Target, a 2Fe-2S ferredoxin from Myxococcia: MQCCVGTGGFMSWQRIEMAKEGENAAPGPPLAPGEKRAVRVGDQELLVLRLGDEYFAVSNRCTHAAWPLTNEPVDGMEIVCTLHGARFDVRDGCPTGGPASKPLASYPIELRDEQLYVRF

Starting antibody Fv, with heavy (HC) and light (LC) chains each numbered sequentially: VH: QVQLVQSGAEVKKPGSSVKVSCKASGGTFSNRRYHWVRQAPGQGLEWMGGILPYPDYIDYNQRFKGRVTITADESTSTAYMELSSLRSEDTAVYYCARLDLSDDDDTSEDYWGQGTLVTVSS VL: DIVMTQTPLSLSVTPGQPASISCRSSQSLEYEEIGSLLHWYLQKPGQSPQLLIYFASNRASGVPDRFSGSGSGTDFTLKISRVEAEDVGVYYCMQMTPSTVTFGQGTKLEIK

Predicted structure:
Amino acid sequence: MQCCVGTGGFMSWQRIEMAKEGENAAPGPPLAPGEKRAVRVGDQELLVLRLGDEYFAVSNRCTHAAWPLTNEPVDGMEIVCTLHGARFDVRDGCPTGGPASKPLASYPIELRDEQLYVRF
Amino acid sequence: QVQLVQSGAEVKKPGSSVKVSCKASGGTFSNRRYHWVRQAPGQGLEWMGGILPYPDYIDYNQRFKGRVTITADESTSTAYMELSSLRSEDTAVYYCARLDLSDDDDTSEDYWGQGTLVTVSS
Amino acid sequence: DIVMTQTPLSLSVTPGQPASISCRSSQSLEYEEIGSLLHWYLQKPGQSPQLLIYFASNRASGVPDRFSGSGSGTDFTLKISRVEAEDVGVYYCMQMTPSTVTFGQGTKLEIK
Repeated sequence: MQCCVGTGGFMSWQRIEMAKEGENAAPGPPLAPGEKRAVRVGDQELLVLRLGDEYFAVSNRCTHAAWPLTNEPVDGMEIVCTLHGARFDVRDGCPTGGPASKPLASYPIELRDEQLYVRF
Repeated sequence: QVQLVQSGAEVKKPGSSVKVSCKASGGTFSNRRYHWVRQAPGQGLEWMGGILPYPDYIDYNQRFKGRVTITADESTSTAYMELSSLRSEDTAVYYCARLDLSDDDDTSEDYWGQGTLVTVSS
Repeated sequence: DIVMTQTPLSLSVTPGQPASISCRSSQSLEYEEIGSLLHWYLQKPGQSPQLLIYFASNRASGVPDRFSGSGSGTDFTLKISRVEAEDVGVYYCMQMTPSTVTFGQGTKLEIK
């Protein structure tokens, strides 16, 4: 059940640049299981997460005090902002605990030919 | 109303340990950050560490690393701070606090316990 | 480690006169899209600390408008436009991130 639903217009898919500086290109899907990474796609700062074999994309900023989520822990399907304890489900961005009341922006994400695409 | 009620004053001998409790009431316990701050007589405020009880994320002031242990018990909504190998300079008032500061939605919440005097003397 | 330095450490003020307290941090407290992570507390004699100002300039609930905060980067100021007897106590600046909380040394305000 979505806590904040905005069906945006039909936007084009945009490829996410996932290569880290100094990494050797290796075949296979982006991100190791359980890995997350802050990325910039256009003007948007996103947090991209791989949990199991699924990918998720949310805004990289906690909605309580705008703390960046880049280095914050993941607990199951939730990202936890440790500044004050706000928690969000990465599947839809909905707050699940702590002081935050507004959801993270959440974006459709797909794996295509071992590259990630996000839609705004 | 959130309230933080601490355990009573203690007198301890050097070399022993003390465990101070901080019971939270009037709100959700587990998804909030609790801090421990001490104040020696005539001195300023000194942060000792903090805990997010679930999923149990703890940060310590490096100055106290190795002597302080911060824990929480969700079933009793109580945070604890234990300081070991006590010295006379550990004589202080120990506070617990919840410092949920934000200018978004007017939800800044700042709560302090009443303080617990720990006196270390032979 | 962030070091917070307050000046003066002690202040004696005639009732009705202004007071100003400075807090300087060893590194910038500006965080993109957040603002200044700098807060002010008052500890009245015999009491726990209480929040006065959060995010450099926002007054906490119930705090009189004679208190104001300003500054950015590494330099911050708390001002009391007209000191009253109930303002006695020790004033602290504080910064907070997930991994650390740091207080200034405190500024004791007394009425002369």

All structures here, and all gains and losses in binding, are computed rather than measured.

## Trial 1

Q: HC R32 lies against target G98 and P99 and hydrogen-bonds to the G98 backbone, while HC D104 grazes target K102. What do HC R32Q and D104E do together?

A: Computed binding goes down, and the start remains the running best. No reliable pose emerges, though losing arginine's broad contact is a plausible cause.

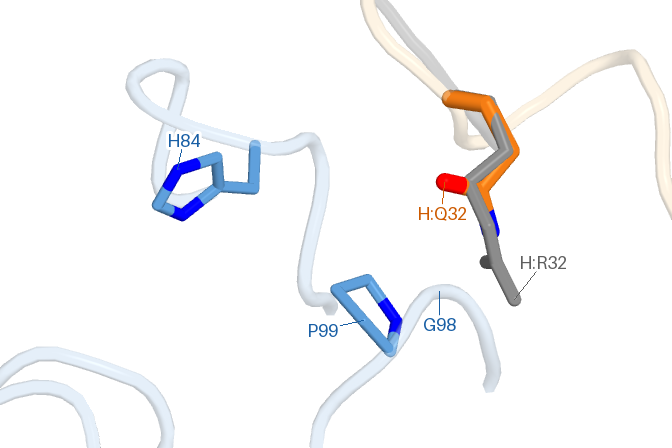
HC R32Q, with the old side chain gray, the new one orange, and target H84, G98 and P99 blue. The close-ups each come from a single predicted structure, whose polar contacts are dashed; the text goes by what most predictions agree on, which may be fewer bonds.

## Trial 2

Q: HC D100 brushes target H64 and H84, and HC S102 rests on H64 and hydrogen-bonds to its backbone. How do HC D100S and S102G fare?

A: The predicted effect is negative, so both are dropped. Without a trustworthy pose, neither mutation can be singled out.

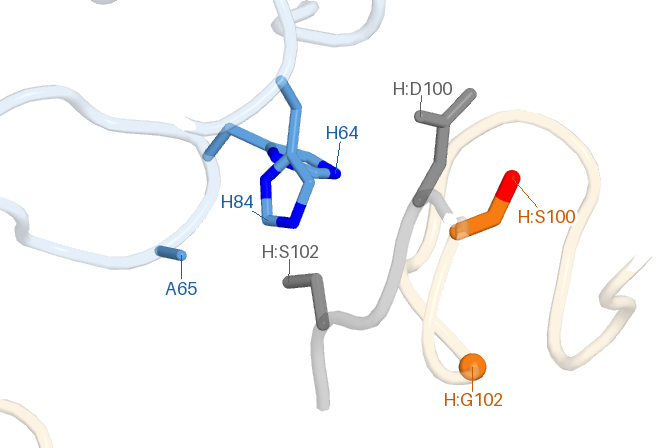
HC D100S and S102G, overlaid on the earlier pose, near target H64, A65 and H84.

## Trial 3

Q: LC P98 nestles against target W67, T82 and L83. What happens with LC P98Y?

A: It is expected to reduce affinity, and proline stays. The variant cannot be placed confidently; tyrosine may crowd this spot or alter the shape of CDR-L3.

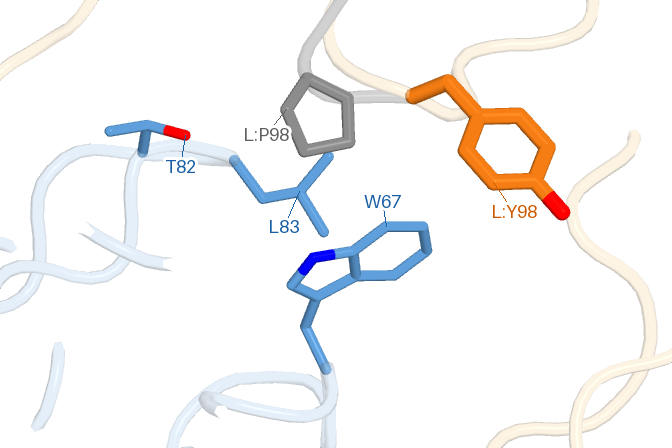
LC P98Y, overlaid on the earlier pose, near target W67, T82 and L83.

## Trial 4

Q: HC L52 contacts target T82 and G85, and HC S102 engages target H64. What follows from HC L52N with S102F?

A: Computed binding falls, and neither is kept. The pose is uncertain, but asparagine could weaken a nonpolar contact, or phenylalanine could be too bulky.

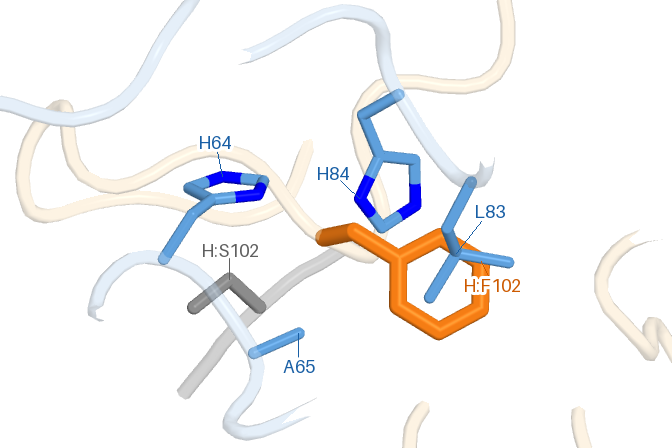
HC S102F, overlaid on the earlier pose, near target H64, A65, L83 and H84.

## Trial 5

Q: HC N31, in CDR-H1, sits against target G97. Does HC N31T matter?

A: Predicted binding is about the same, so asparagine remains. Threonine meets target R87 and hydrogen-bonds to the G98 backbone, apparently an even trade.

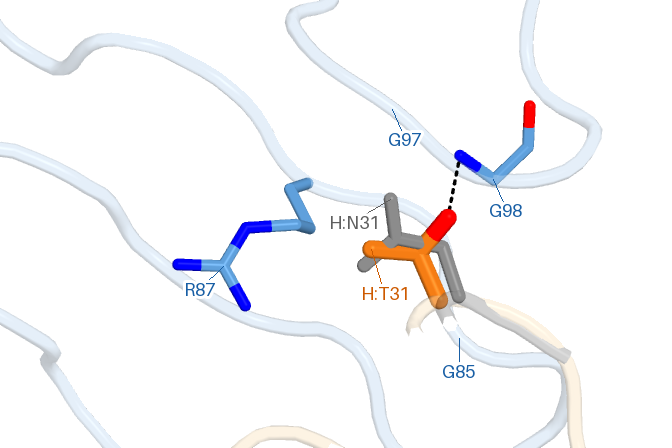
HC N31T beside target R87, G97 and G98.

## Trial 6

Q: HC D100 only skims target H64 and H84. What does lengthening this acid with HC D100E do?

A: The predicted effect is neutral, and the running best stands. Glutamate merely grazes target H84, suggesting that its extra reach finds no partner.

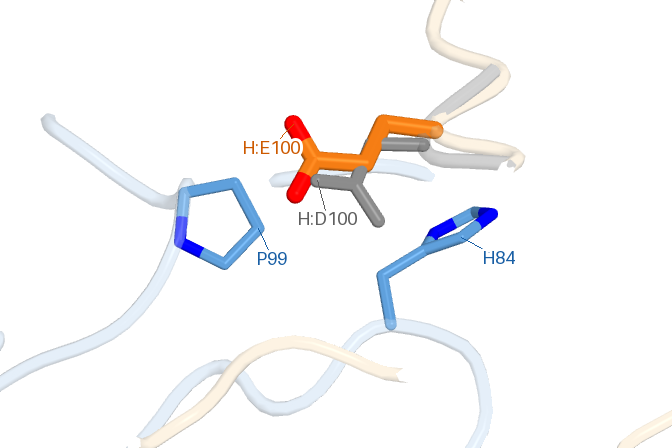
HC D100E near target H84 and P99.

## Trial 7

Q: HC L99 and L101, in CDR-H3, both hydrogen-bond to target H84 through their backbones. What about HC L99T with L101T?

A: Computed binding holds steady, and the leucines stay. HC T101 keeps its bond and T99 loses it, while HC D100 gains a hydrogen bond to target H64 and contact with P99, perhaps compensating.

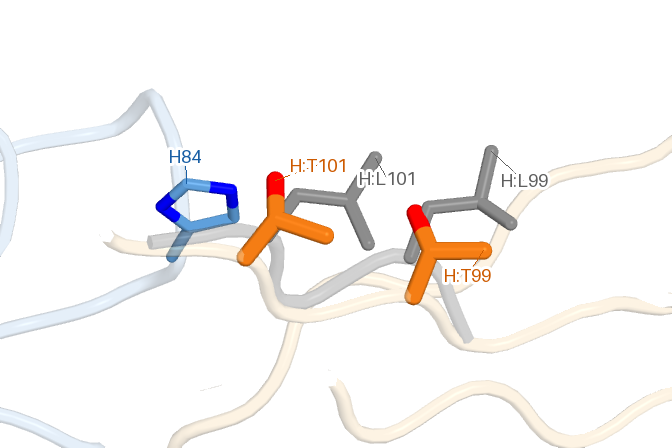
HC L99T and L101T beside target H84.

## Trial 8

Q: HC L52 leans on target T82 and G85, while the HC L101 backbone bonds to target H84. How do HC L52I and L101W compare?

A: Expected affinity hardly moves, so neither is adopted. Isoleucine, similarly sized and nonpolar, preserves leucine's contacts. Tryptophan only brushes target H64 and H84, and the backbone bond disappears at little apparent cost.

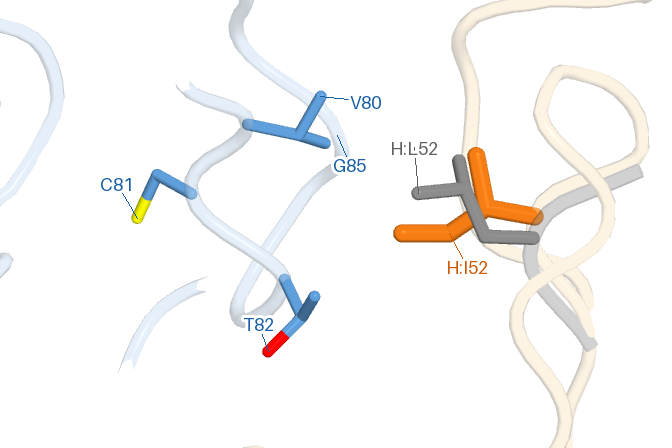
HC L52I near target V80, T82 and G85.

## Trial 9

Q: HC Y54 hydrogen-bonds to target D75 and lies against R87, and HC R32 covers target G98 and P99. What comes of HC R32Q with Y54F?

A: The pair is expected to reduce affinity and is discarded. There is no dependable pose. Phenylalanine lacks tyrosine's hydrogen-bonding hydroxyl, but HC R32Q, shared with trial 1, is also a suspect.

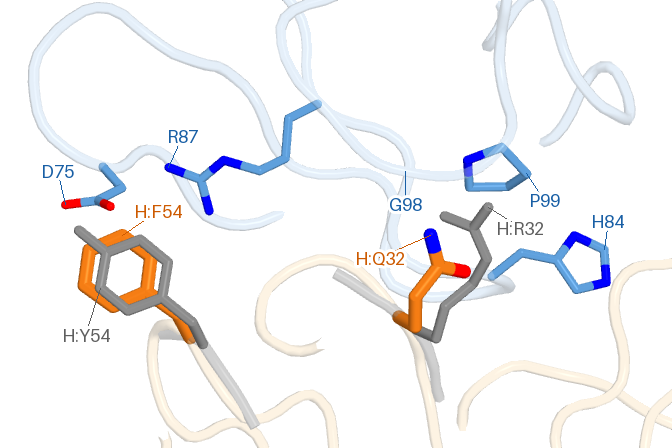
HC R32Q and Y54F with target D75, R87, G98 and P99.

## Trial 10

Q: HC R32 bonds to the target G98 backbone, and LC E33 lightly touches target R61 and A66. What do HC R32Y and LC E33G bring?

A: Computed binding goes up, making this the running best. Tyrosine gives up the hydrogen bond but still covers target G98 and P99, and LC G33 remains peripheral. A flat ring probably suits a glycine-proline surface, although either mutation could contribute.

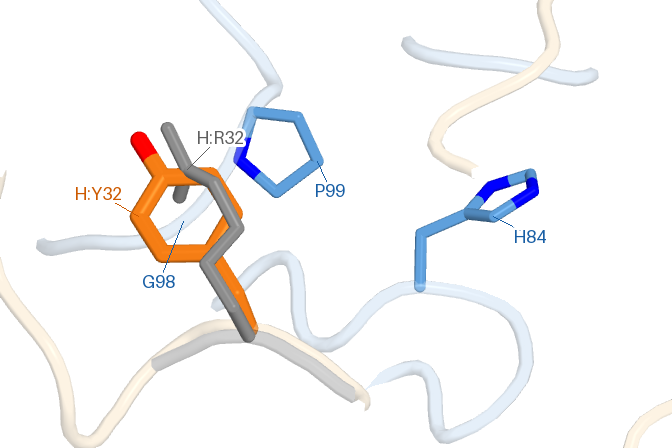
HC R32Y beside target H84, G98 and P99.

## Trial 11

Q: HC Y57, in CDR-H2, rests on target P73 and T82. Where does HC Y57K lead?

A: The predicted effect is positive, and lysine is carried forward. It retains only the T82 contact, while HC R33 shifts its hydrogen bond from the backbone of target T82 to that of L83. The contacts offer no clear explanation, though positive charge might suit acids such as target D75.

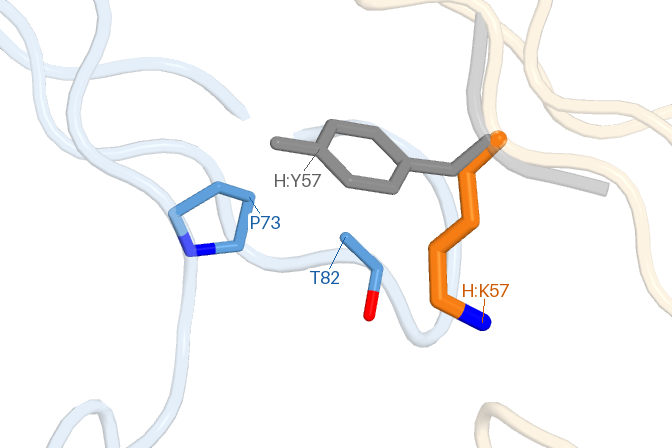
HC Y57K near target P73 and T82.

## Trial 12

Q: HC P55 scarcely reaches target P73, V80 and R87, and LC M96 grazes target L83 and H84. What happens with HC P55I and LC M96E?

A: They are expected to enhance affinity, and both join the running best. Isoleucine settles on target V80, while glutamate contacts L83 and H84 and hydrogen-bonds to the histidine. HC N31 gains a bond to target R87, and HC Y54 bonds to target E78 and reaches V80. Together these seem to outweigh losing the HC L101 backbone bond and the contact between LC T97 and target W67.

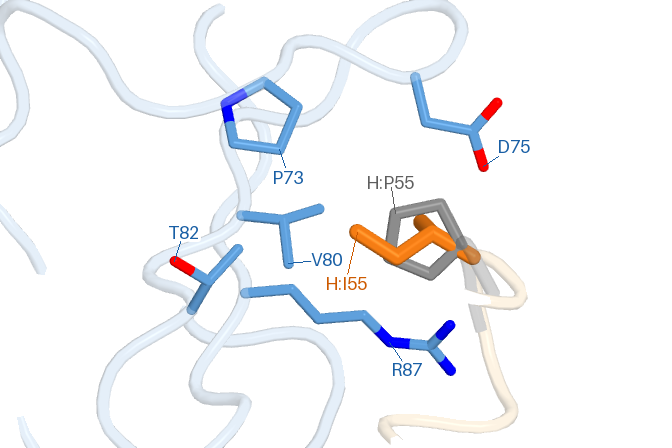
HC P55I near target P73, V80 and R87.

## Trial 13

Q: HC Y32 lies across target G98 and P99. What does HC Y32Q do on its own?

A: Computed binding drops sharply, so tyrosine stays. Glutamine only skims target H84, G98 and P99. This lone mutation shows that the position matters, probably because it needs a broad side chain to cover the patch.

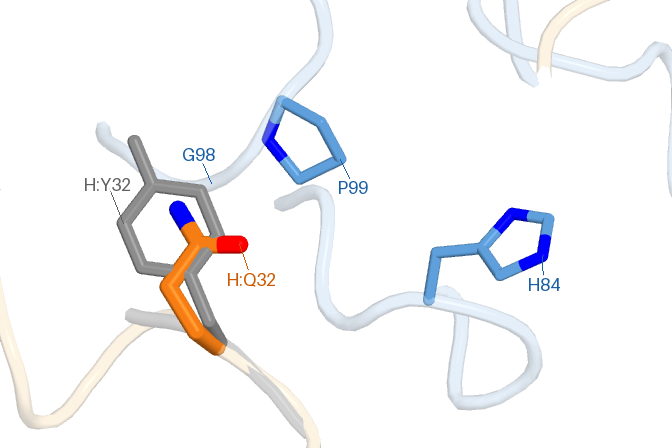
HC Y32Q beside target H84, G98 and P99.

## Trial 14

Q: HC S102 still touches target H64 and bonds to its backbone, while LC F55 brushes target A65. How do HC S102G and LC F55L fare?

A: Their predicted effect is positive, and both are kept. Glycine makes only faint contact, and leucine no lasting one. However, HC D100 and L101 now press on target H84 as HC R33 and L99 lose contacts there, and HC D104 trades a salt bridge with target K102 for a hydrogen bond to H64. Glycine may let CDR-H3 resettle. Its different fate in trial 2 could reflect HC D100S or the earlier background.

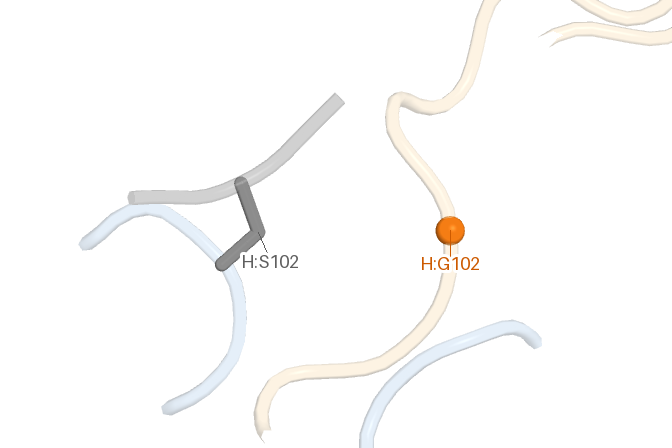
HC S102G, with the previous binder overlaid on the new pose.

## Trial 15

Q: HC D100 lies against target H84 and bonds through its backbone to H64, while LC T97 grazes target L83. What results from HC D100T with LC T97Y?

A: The predicted effect is strongly negative, leaving the running best unchanged. Tyrosine reaches target W67, and threonine keeps the backbone bond but leaves H84. HC D104 also loses target H64, and LC L37 loses target L83. Branched threonine or bulky tyrosine may disturb the fit around the histidines.

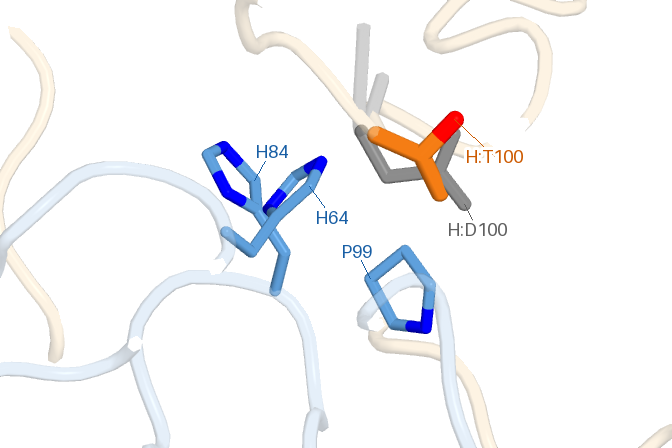
HC D100T near target H64, H84 and P99.

## Trial 16

Q: HC Y32 covers target G98 and P99, and HC Y54 hydrogen-bonds to target D75, E78 and R87 while touching V80. What about HC Y32A with Y54N?

A: Computed binding goes down steeply, and both tyrosines remain. Alanine just brushes target H84, asparagine holds only R87, and several contacts elsewhere are lost. Both replacements seem too short, though their shares of the loss cannot be separated.

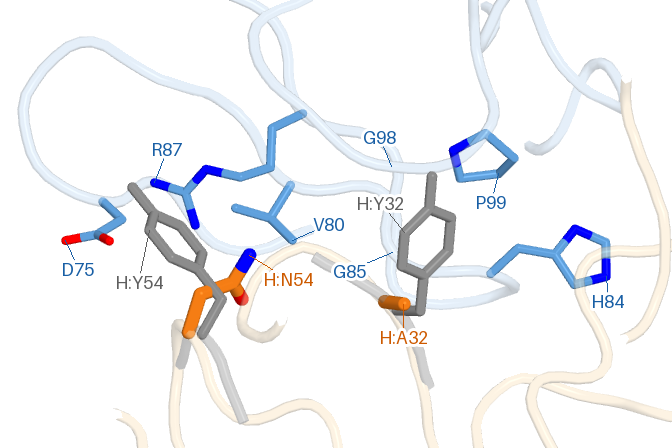
HC Y32A and Y54N with target D75, V80, R87, G98 and P99.

## What this target wants

The best design comes from trial 14 and carries HC R32Y, P55I, Y57K and S102G with LC E33G, F55L and M96E. It has a confidently modelled interface and is predicted to bind far better than the start.

Final sequence: VH: QVQLVQSGAEVKKPGSSVKVSCKASGGTFSNYRYHWVRQAPGQGLEWMGGILPYIDKIDYNQRFKGRVTITADESTSTAYMELSSLRSEDTAVYYCARLDLGDDDDTSEDYWGQGTLVTVSS VL: DIVMTQTPLSLSVTPGQPASISCRSSQSLEYEGIGSLLHWYLQKPGQSPQLLIYLASNRASGVPDRFSGSGSGTDFTLKISRVEAEDVGVYYCMQETPSTVTFGQGTKLEIK

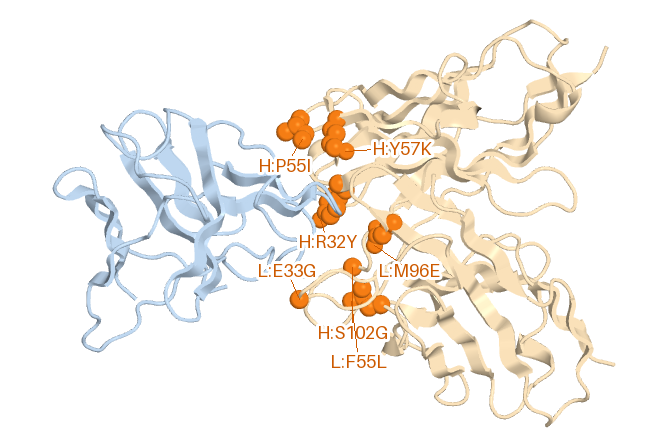
The final complex, with the target pale blue, the binder pale orange and the mutated side chains as orange spheres.

The predictions favor a broad side chain at HC 32, with tyrosine the best tried, over target G98 and P99. In CDR-H2, they favor aliphatic residues at HC 52 and 55 against target T82, G85 and V80, lysine at HC 57, and tyrosine at HC 54 to reach target D75, E78 and R87.

Around target H64 and H84, the preferred combination is acidic residues at LC 96, HC 100 and HC 104, with glycine at HC 102. Target W67 is met by the largely nonpolar LC Y31, I34, L37 and P98. Many of these preferences rest on paired mutations or modelled contacts alone.

The clearest things to avoid are glutamine at HC 32 and tyrosine at LC 98. Paired trials also caution against shrinking HC 32, replacing HC Y54, removing the acid at HC 100, making HC 52 polar, or adding bulk at HC 102 or LC 97.